# Mutating an antibody Fv against stage 0 sporulation protein A

The target was stage 0 sporulation protein A from Eubacteriales, possibly a single domain of it. Its site was mostly helical, with charged and hydrophobic side chains lying close together.

Target sequence: MKNMIFDTSAEMTDIYDLLLRLGVTANYIGFFHTAFAVHLAIQEPERLLLVTKCLYPEVAGQYQTNWSCVERNIRMIAEIAWNRSRPFLEELARRPLMDRPKASEFLAILAAYLLPRQYGDT

Starting Fv: VH: EVQLVQSGAEVKKPGSSVKVSCKASGYTLSDYYLSWVRQAPGQGLEWMGEIYPNIDYIYYAQKFQGRVTITADESTSTAYMELSSLRSEDTAVYYCARISGYSLSLAYWGQGTLVTVSS VL: NFMLTQPHSVSESPGKTVTISCTRSSGRIRRLFLQWYQQRPGSAPTTVIYRGSNRPSGVPDRFSGSIDSSSNSASLTISGLKTEDEADYYCQSQLGILSPPVFGGGTKLTVL

Backbone model:
Amino acid sequence: MKNMIFDTSAEMTDIYDLLLRLGVTANYIGFFHTAFAVHLAIQEPERLLLVTKCLYPEVAGQYQTNWSCVERNIRMIAEIAWNRSRPFLEELARRPLMDRPKASEFLAILAAYLLPRQYGDT
Amino acid sequence: EVQLVQSGAEVKKPGSSVKVSCKASGYTLSDYYLSWVRQAPGQGLEWMGEIYPNIDYIYYAQKFQGRVTITADESTSTAYMELSSLRSEDTAVYYCARISGYSLSLAYWGQGTLVTVSS
Amino acid sequence: NFMLTQPHSVSESPGKTVTISCTRSSGRIRRLFLQWYQQRPGSAPTTVIYRGSNRPSGVPDRFSGSIDSSSNSASLTISGLKTEDEADYYCQSQLGILSPPVFGGGTKLTVL
């Protein structure tokens, strides 16, 4: 696995830290794909409705790969988080998870947790 | 129902060590972050460190690095905090507290353990 | 590293409203990391506000929290004060999700 350059912005640091609390480490390429995907979903949540047409291709462009590789890498990250921290992941989701979340479902859980409007106004 | 029950009060001499236990019930100890927080008499709250056994994560506040050891025994559902080289200023009530995964707040607290360090 | 500064004490009569401030010395105060705890004498703290303004189940709606970005501070407001509200109150913040939490020095609320 290859190290990627960390974005030091406060928002990206929050996303990195959340993944680390779930037991996902930065030695997986999918760590960076997932973090950037969550960042994009926070900026425009509608991207989660169009993952193969919008979200994954945009991440793939950033990391000079293709969208199917992005999806597979995020799916692996979701599996790691599920295996290591399922109860914590269910708390982030605020519901029981019947099965391991799909890549897009995992991204939605993380983005919803970090969305400013949702946790700032309720 | 989540409960955290701590060991009883202790009186210690300077230079010695204390090990406080925190027995968890109503949840699986290894599945959640557990913090240790102390409070000196008449003073505020001071975070000491945390443990998350599922990923072998332990983190100590800089002030206590080198003197504090936090451990967990999953078979007995019990976490421990050991503080060494005790001084009179270590006299405090020591709490274990579990986070709420959603809020990041310390949502469940033990009853506290008074440790008195006197010569 | 940063500090959270709270007034040492506040007092107010039953039925009135009190506000307890919490000012962060450096770095932007953020709702995600902002908690308030109530500690009655002889008891462990309990959460009364999380993530800046949310109340846990069982906390009366007369407790409210807010953040003022321009003064880099948070406020806990308790309306309709009751004698049972007499306690110490602590704010908590942190730099990031994995960073150590930092507590304010605490505020003693007296209800006269």

Binder residues are marked VH or VL and numbered sequentially along each chain. All structures and binding outcomes here came from computation, and none was measured.

## The VH CDR2 and VL CDR3 loops

Round 1 tried VH Y52L, and computed binding went down sharply. VH Tyr52 had hydrogen-bonded to target Ser85, whereas the leucine variant could not be placed reliably on the target. The broad aromatic ring may have provided a fit that a shorter, branched side chain could not.

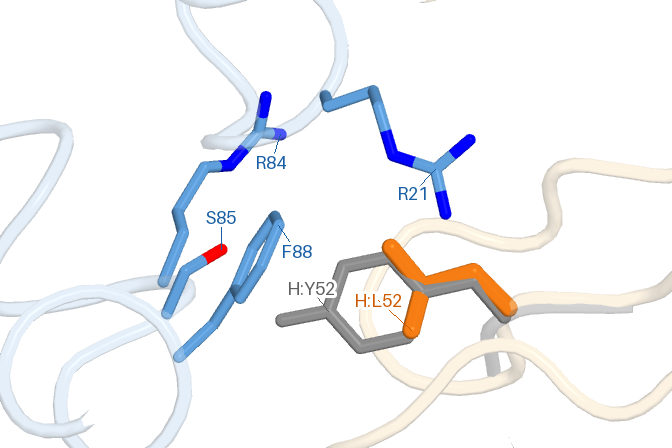
VH Y52L laid onto the earlier pose, with the old side chain gray, the new one orange and target Arg21, Arg84, Ser85 and Phe88 blue. These views use one predicted model apiece and draw its polar contacts as dashes; only those that persist from model to model count as bonds in the text.

In round 2, VL G96R raised computed binding and became the baseline. The glycine had only grazed target Asp14 and Asp17, while arginine lay against Thr13 and Asp17 and formed a salt bridge with the latter. A long, positive side chain seemed to suit this acidic stretch, although the bridge from VH Glu50 to target Arg21 was lost.

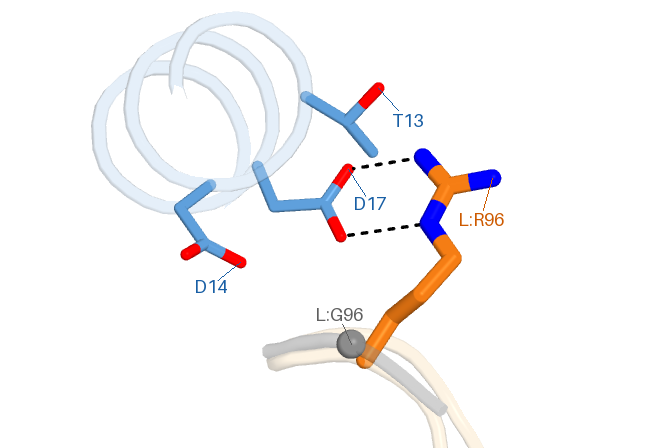
VL G96R with target Thr13, Asp14 and Asp17.

Round 3 combined VH D31E, Y52F and N54G, and computed binding fell far below the baseline. The original residues had met target Pro87, Ser85 and the Arg84 backbone, respectively. The mutations lengthened an acid, removed a hydroxyl and added flexibility, but no dependable complex emerged and their effects could not be separated.

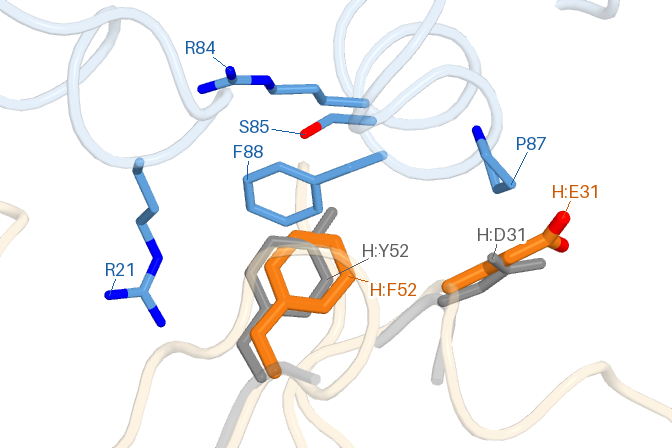
VH Y52F and D31E with target Arg21, Arg84, Ser85, Pro87 and Phe88.

With VL R96K in round 4, computed binding held about level, and arginine stayed. Lysine kept the contact with target Thr13 but gave up Asp17. That suggested the salt bridge was dispensable, and that reach or general positive charge mattered more.

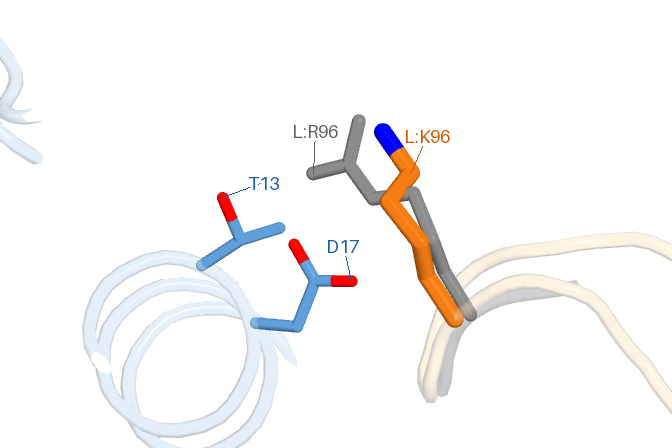
VL R96K with target Thr13 and Asp17.

## The CDR1 and CDR2 loops and their neighbours

Round 5 made VH Y32I, which left computed binding about the same and was not kept. The tyrosine had rested against target Pro87 and Glu91, while isoleucine found no lasting partner. The ring's packing there apparently contributed little.

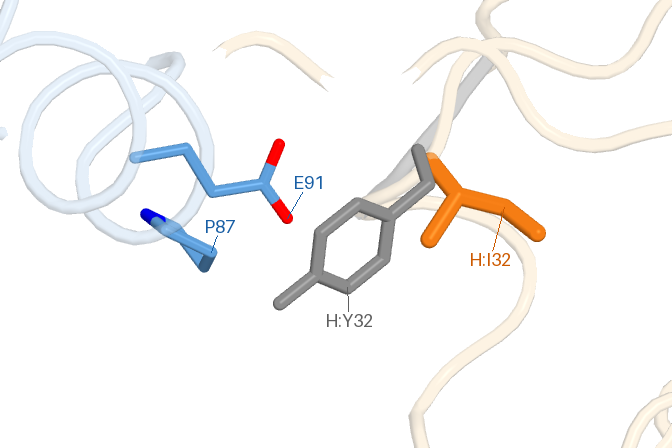
VH Y32I with target Pro87 and Glu91.

VH I55R, VH Y102N and VL R51Y came together in round 6, and computed binding dropped steeply. VH Ile55 had touched target Gly23 and Arg84, and VH Tyr102 had lain against target Arg94 and Tyr113. Both VH Tyr102 and VL Arg51 had hydrogen-bonded to target Tyr113. The variant had no trustworthy pose. Placing a positive charge beside target Arg84 or removing the VH Tyr102 ring could have hurt, but neither was tested alone.

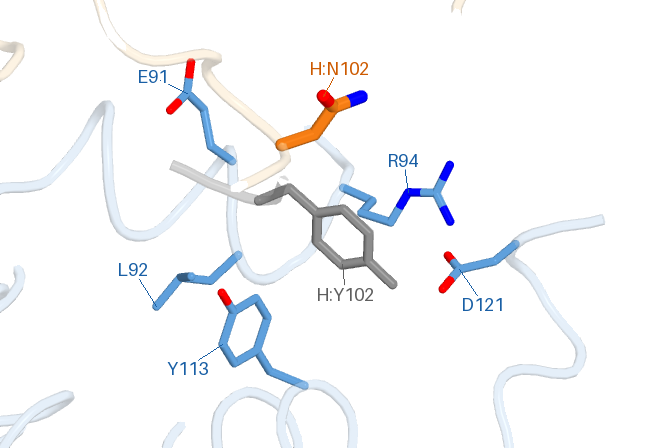
VH Y102N laid onto the earlier pose, with target Glu91, Leu92, Arg94, Tyr113 and Asp121.

Round 7 introduced VH N54Y, and computed binding went far down. The asparagine had hydrogen-bonded to the backbone of target Arg84, and with tyrosine the Fv's placement became uncertain. A bulky ring perhaps lacked room so close to the target's main chain.

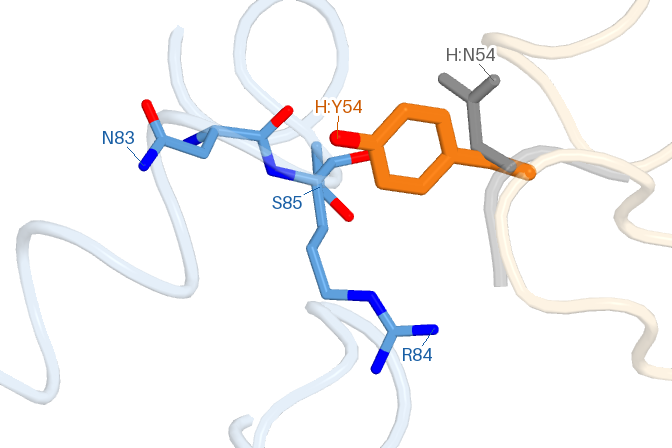
VH N54Y laid onto the earlier pose, with target Asn83, Arg84 and Ser85.

On the other chain, VL N54T in round 8 made no appreciable difference to computed binding, so the baseline stood. VL Asn54 had no persistent contact, and threonine only brushed target Asp121, as might be expected at the rim of the site.

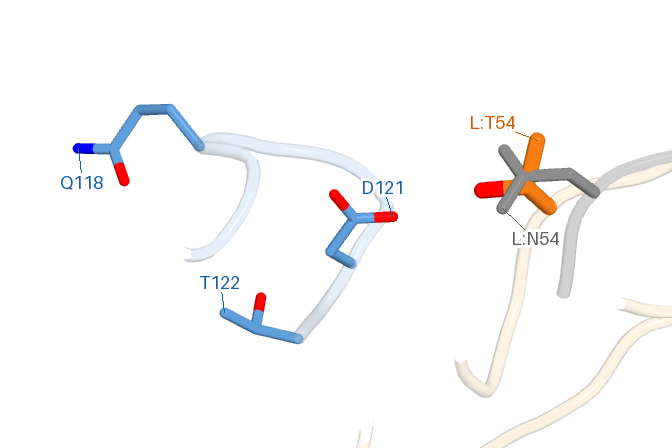
VL N54T with target Gln118, Asp121 and Thr122.

Round 9 tested VH D31I, which sent computed binding down by a large margin. Isoleucine sat against target Pro87 as aspartate had, and VH Tyr32 gained a hydrogen bond to target Glu91. However, VH Tyr33 and Tyr52 lost their hydrogen bonds to target Arg21 and Ser85, and VH Ile55 left target Arg84. Exchanging an acid for a branched hydrophobic residue seemed to disturb the surrounding loops.

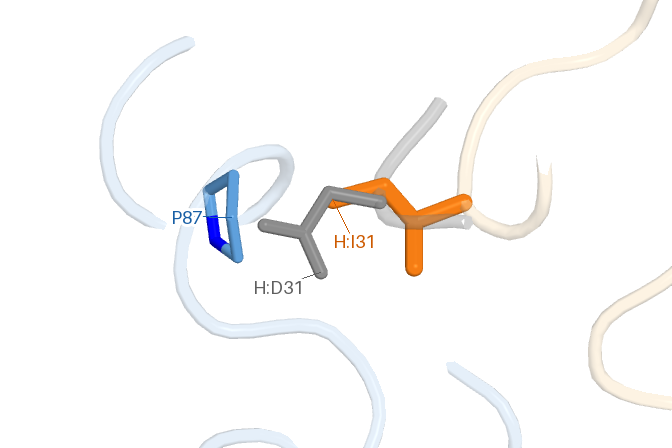
VH D31I with target Pro87.

In round 10, VH Y52N, VL L32R and VL I97L together lowered computed binding. VH Asn52 lost touch with target Ser85, and VH Asn54 lost its bond to target Arg84. Where VL Leu32 had simply leaned on target Tyr113, arginine hydrogen-bonded to the Tyr113 and Leu114 backbones and formed a salt bridge with Asp121. VL Leu97 added a backbone bond to target Asp17 but stopped packing against Arg21. The losses may have outweighed the gains, though no single mutation could be blamed.

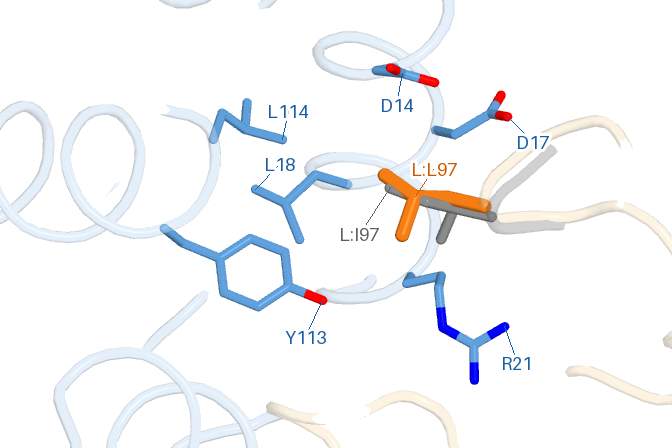
VL I97L with target Asp14, Asp17, Leu18, Arg21, Tyr113 and Leu114.

Round 11 grouped VH N54D, VH I55H and VL R96Y, and computed binding went down heavily. The old VH residues had engaged target Gly23 and Arg84, and VL Arg96 had engaged target Thr13 and Asp17. Both patches changed at once, and no credible complex was available to show which mattered.

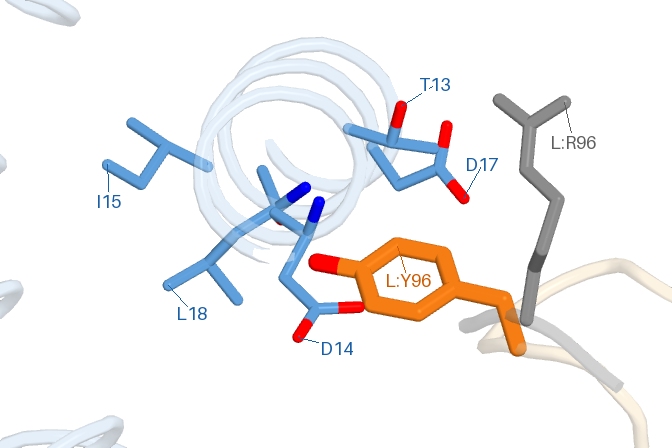
VL R96Y laid onto the earlier pose, with target Thr13, Asp14, Ile15, Asp17 and Leu18.

## The CDR3 loops and their surroundings

Round 12 made VH A107E, and computed binding went up, so it joined VL G96R in the baseline. Alanine had made no stable contact. Glutamate sat near the like-charged target Glu91, and the salt bridge from VH Arg98 to that residue disappeared. Both changes would ordinarily be unfavourable, so the contacts did not explain the gain.

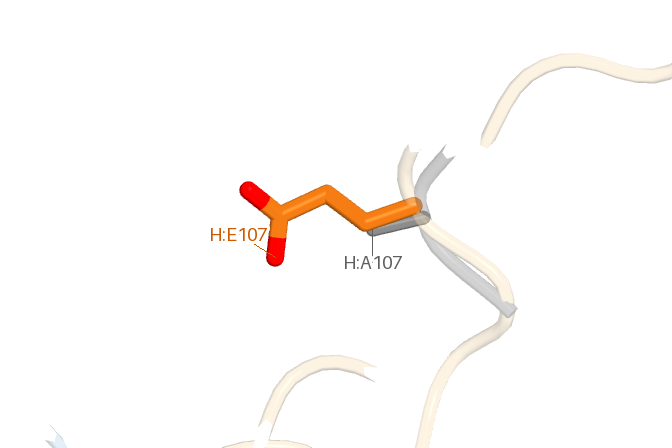
VH A107E, with no target residue near enough to draw.

After VL I97Y in round 13, computed binding fell sharply. Isoleucine had nestled among target Asp14, Asp17, Leu18 and Arg21, whereas tyrosine held no steady contact. The Fv shifted, and VL Arg51 lost its bond to the target Tyr113 backbone. The ring was probably too large for that space.

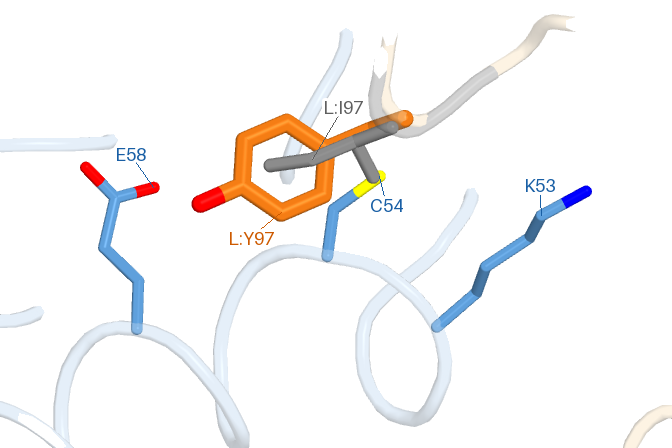
VL I97Y, with the old binder laid onto the new pose beside target Lys53, Cys54 and Glu58.

Round 14 brought VH P53Q, VH Y57F and VL L32R; computed binding rose, and all three entered the baseline. Neither VH position contacted the target consistently, before or after. VL Arg32 replaced leucine's packing on target Tyr113 with hydrogen bonds to the Tyr113 and Leu114 backbones, contact with Leu114 and Asp121, and a backbone bond to Asp121. Arginine is well suited to backbone carbonyls exposed at the end of a helix.

Elsewhere, VH Tyr33 gained contact with target Phe88, VH Ile55 gained a backbone bond to target Arg84, and VH Tyr52 traded its bond to target Ser85 for packing. VH Asn54 and VL Arg51 lost their bonds to the target backbone. VL Arg32 was a plausible contributor, but it had also been present in the decline of round 10, and the VH mutations may have reshaped their loop.

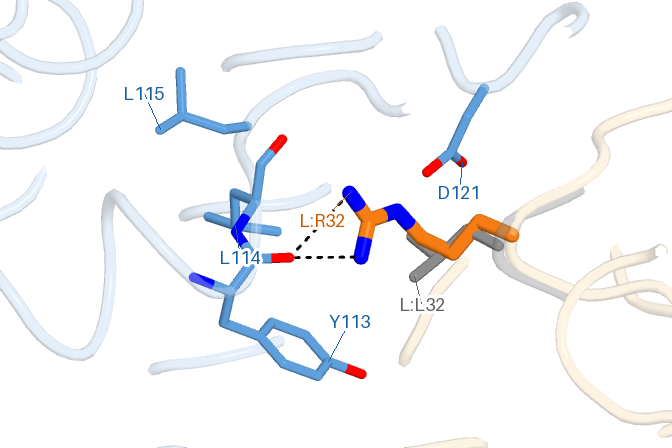
VL L32R with target Tyr113, Leu114, Leu115 and Asp121.

Round 15 tried VL I97D, and computed binding went far down. Aspartate formed a salt bridge with target Arg21 and a hydrogen bond to Tyr113, but lost isoleucine's packing on Asp14 and Leu18. Although VH Tyr52, Asn54 and Gly101 gained hydrogen bonds, VH Tyr33 stopped packing against target Arg21 and Phe88. The bridge from VH Glu50 to target Arg21, present again in the baseline, also broke. The new acid may have competed for that arginine while leaving target Leu18 uncovered.

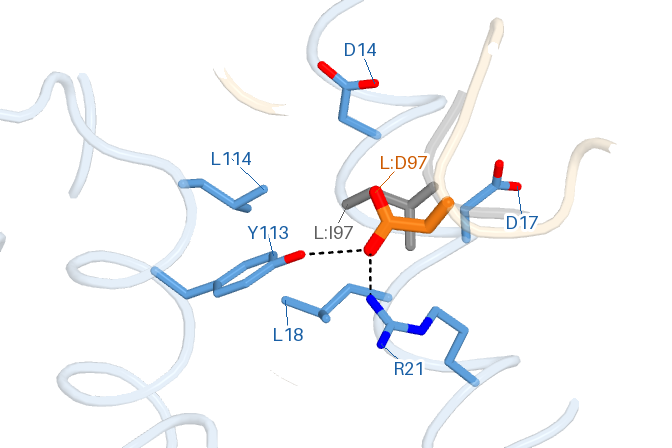
VL I97D with target Asp14, Asp17, Leu18, Arg21, Tyr113 and Leu114.

## The whole interface

The best design was the round 14 baseline, carrying VH P53Q, Y57F and A107E with VL L32R and G96R. Its computed binding was far above the start, and its interface was predicted with confidence.

Final Fv: VH: EVQLVQSGAEVKKPGSSVKVSCKASGYTLSDYYLSWVRQAPGQGLEWMGEIYQNIDFIYYAQKFQGRVTITADESTSTAYMELSSLRSEDTAVYYCARISGYSLSLEYWGQGTLVTVSS VL: NFMLTQPHSVSESPGKTVTISCTRSSGRIRRRFLQWYQQRPGSAPTTVIYRGSNRPSGVPDRFSGSIDSSSNSASLTISGLKTEDEADYYCQSQLRILSPPVFGGGTKLTVL

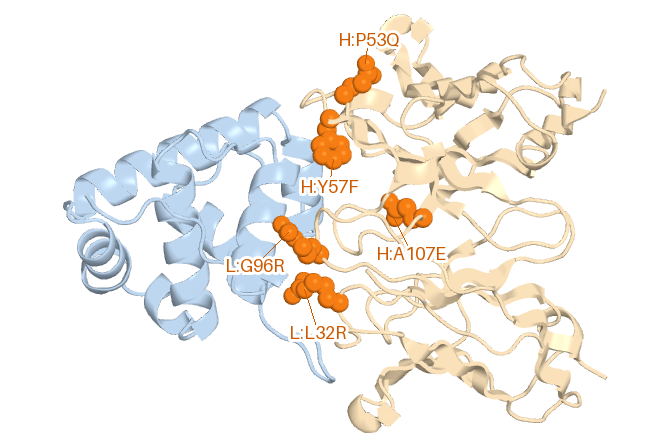
The final complex, with the target pale blue, the binder pale orange and side chains that differ from the start as orange spheres.

Along the target helix from Thr13 to Arg21, the predictions favoured a long, positive side chain at VL 96 and a compact hydrophobic one, isoleucine, at VL 97. VH Tyr33 and Glu50 held target Arg21, with VL Arg30 and Leu98 engaging the same helix, although these went untested. Near target Arg84 and Ser85, the preference was for tyrosine at VH 52 and a small polar asparagine at VH 54. Around target Tyr113, VH Tyr102 and VL Arg32 carried the contacts, the arginine being favoured only in combination. VH Glu107 was favoured for reasons that remained unclear.

The predictions argued against tyrosine or aspartate at VL 97, leucine at VH 52, a bulky ring at VH 54 and isoleucine at VH 31. They also gave little support to gaining a salt bridge at the cost of packing around target Leu18 and Arg21.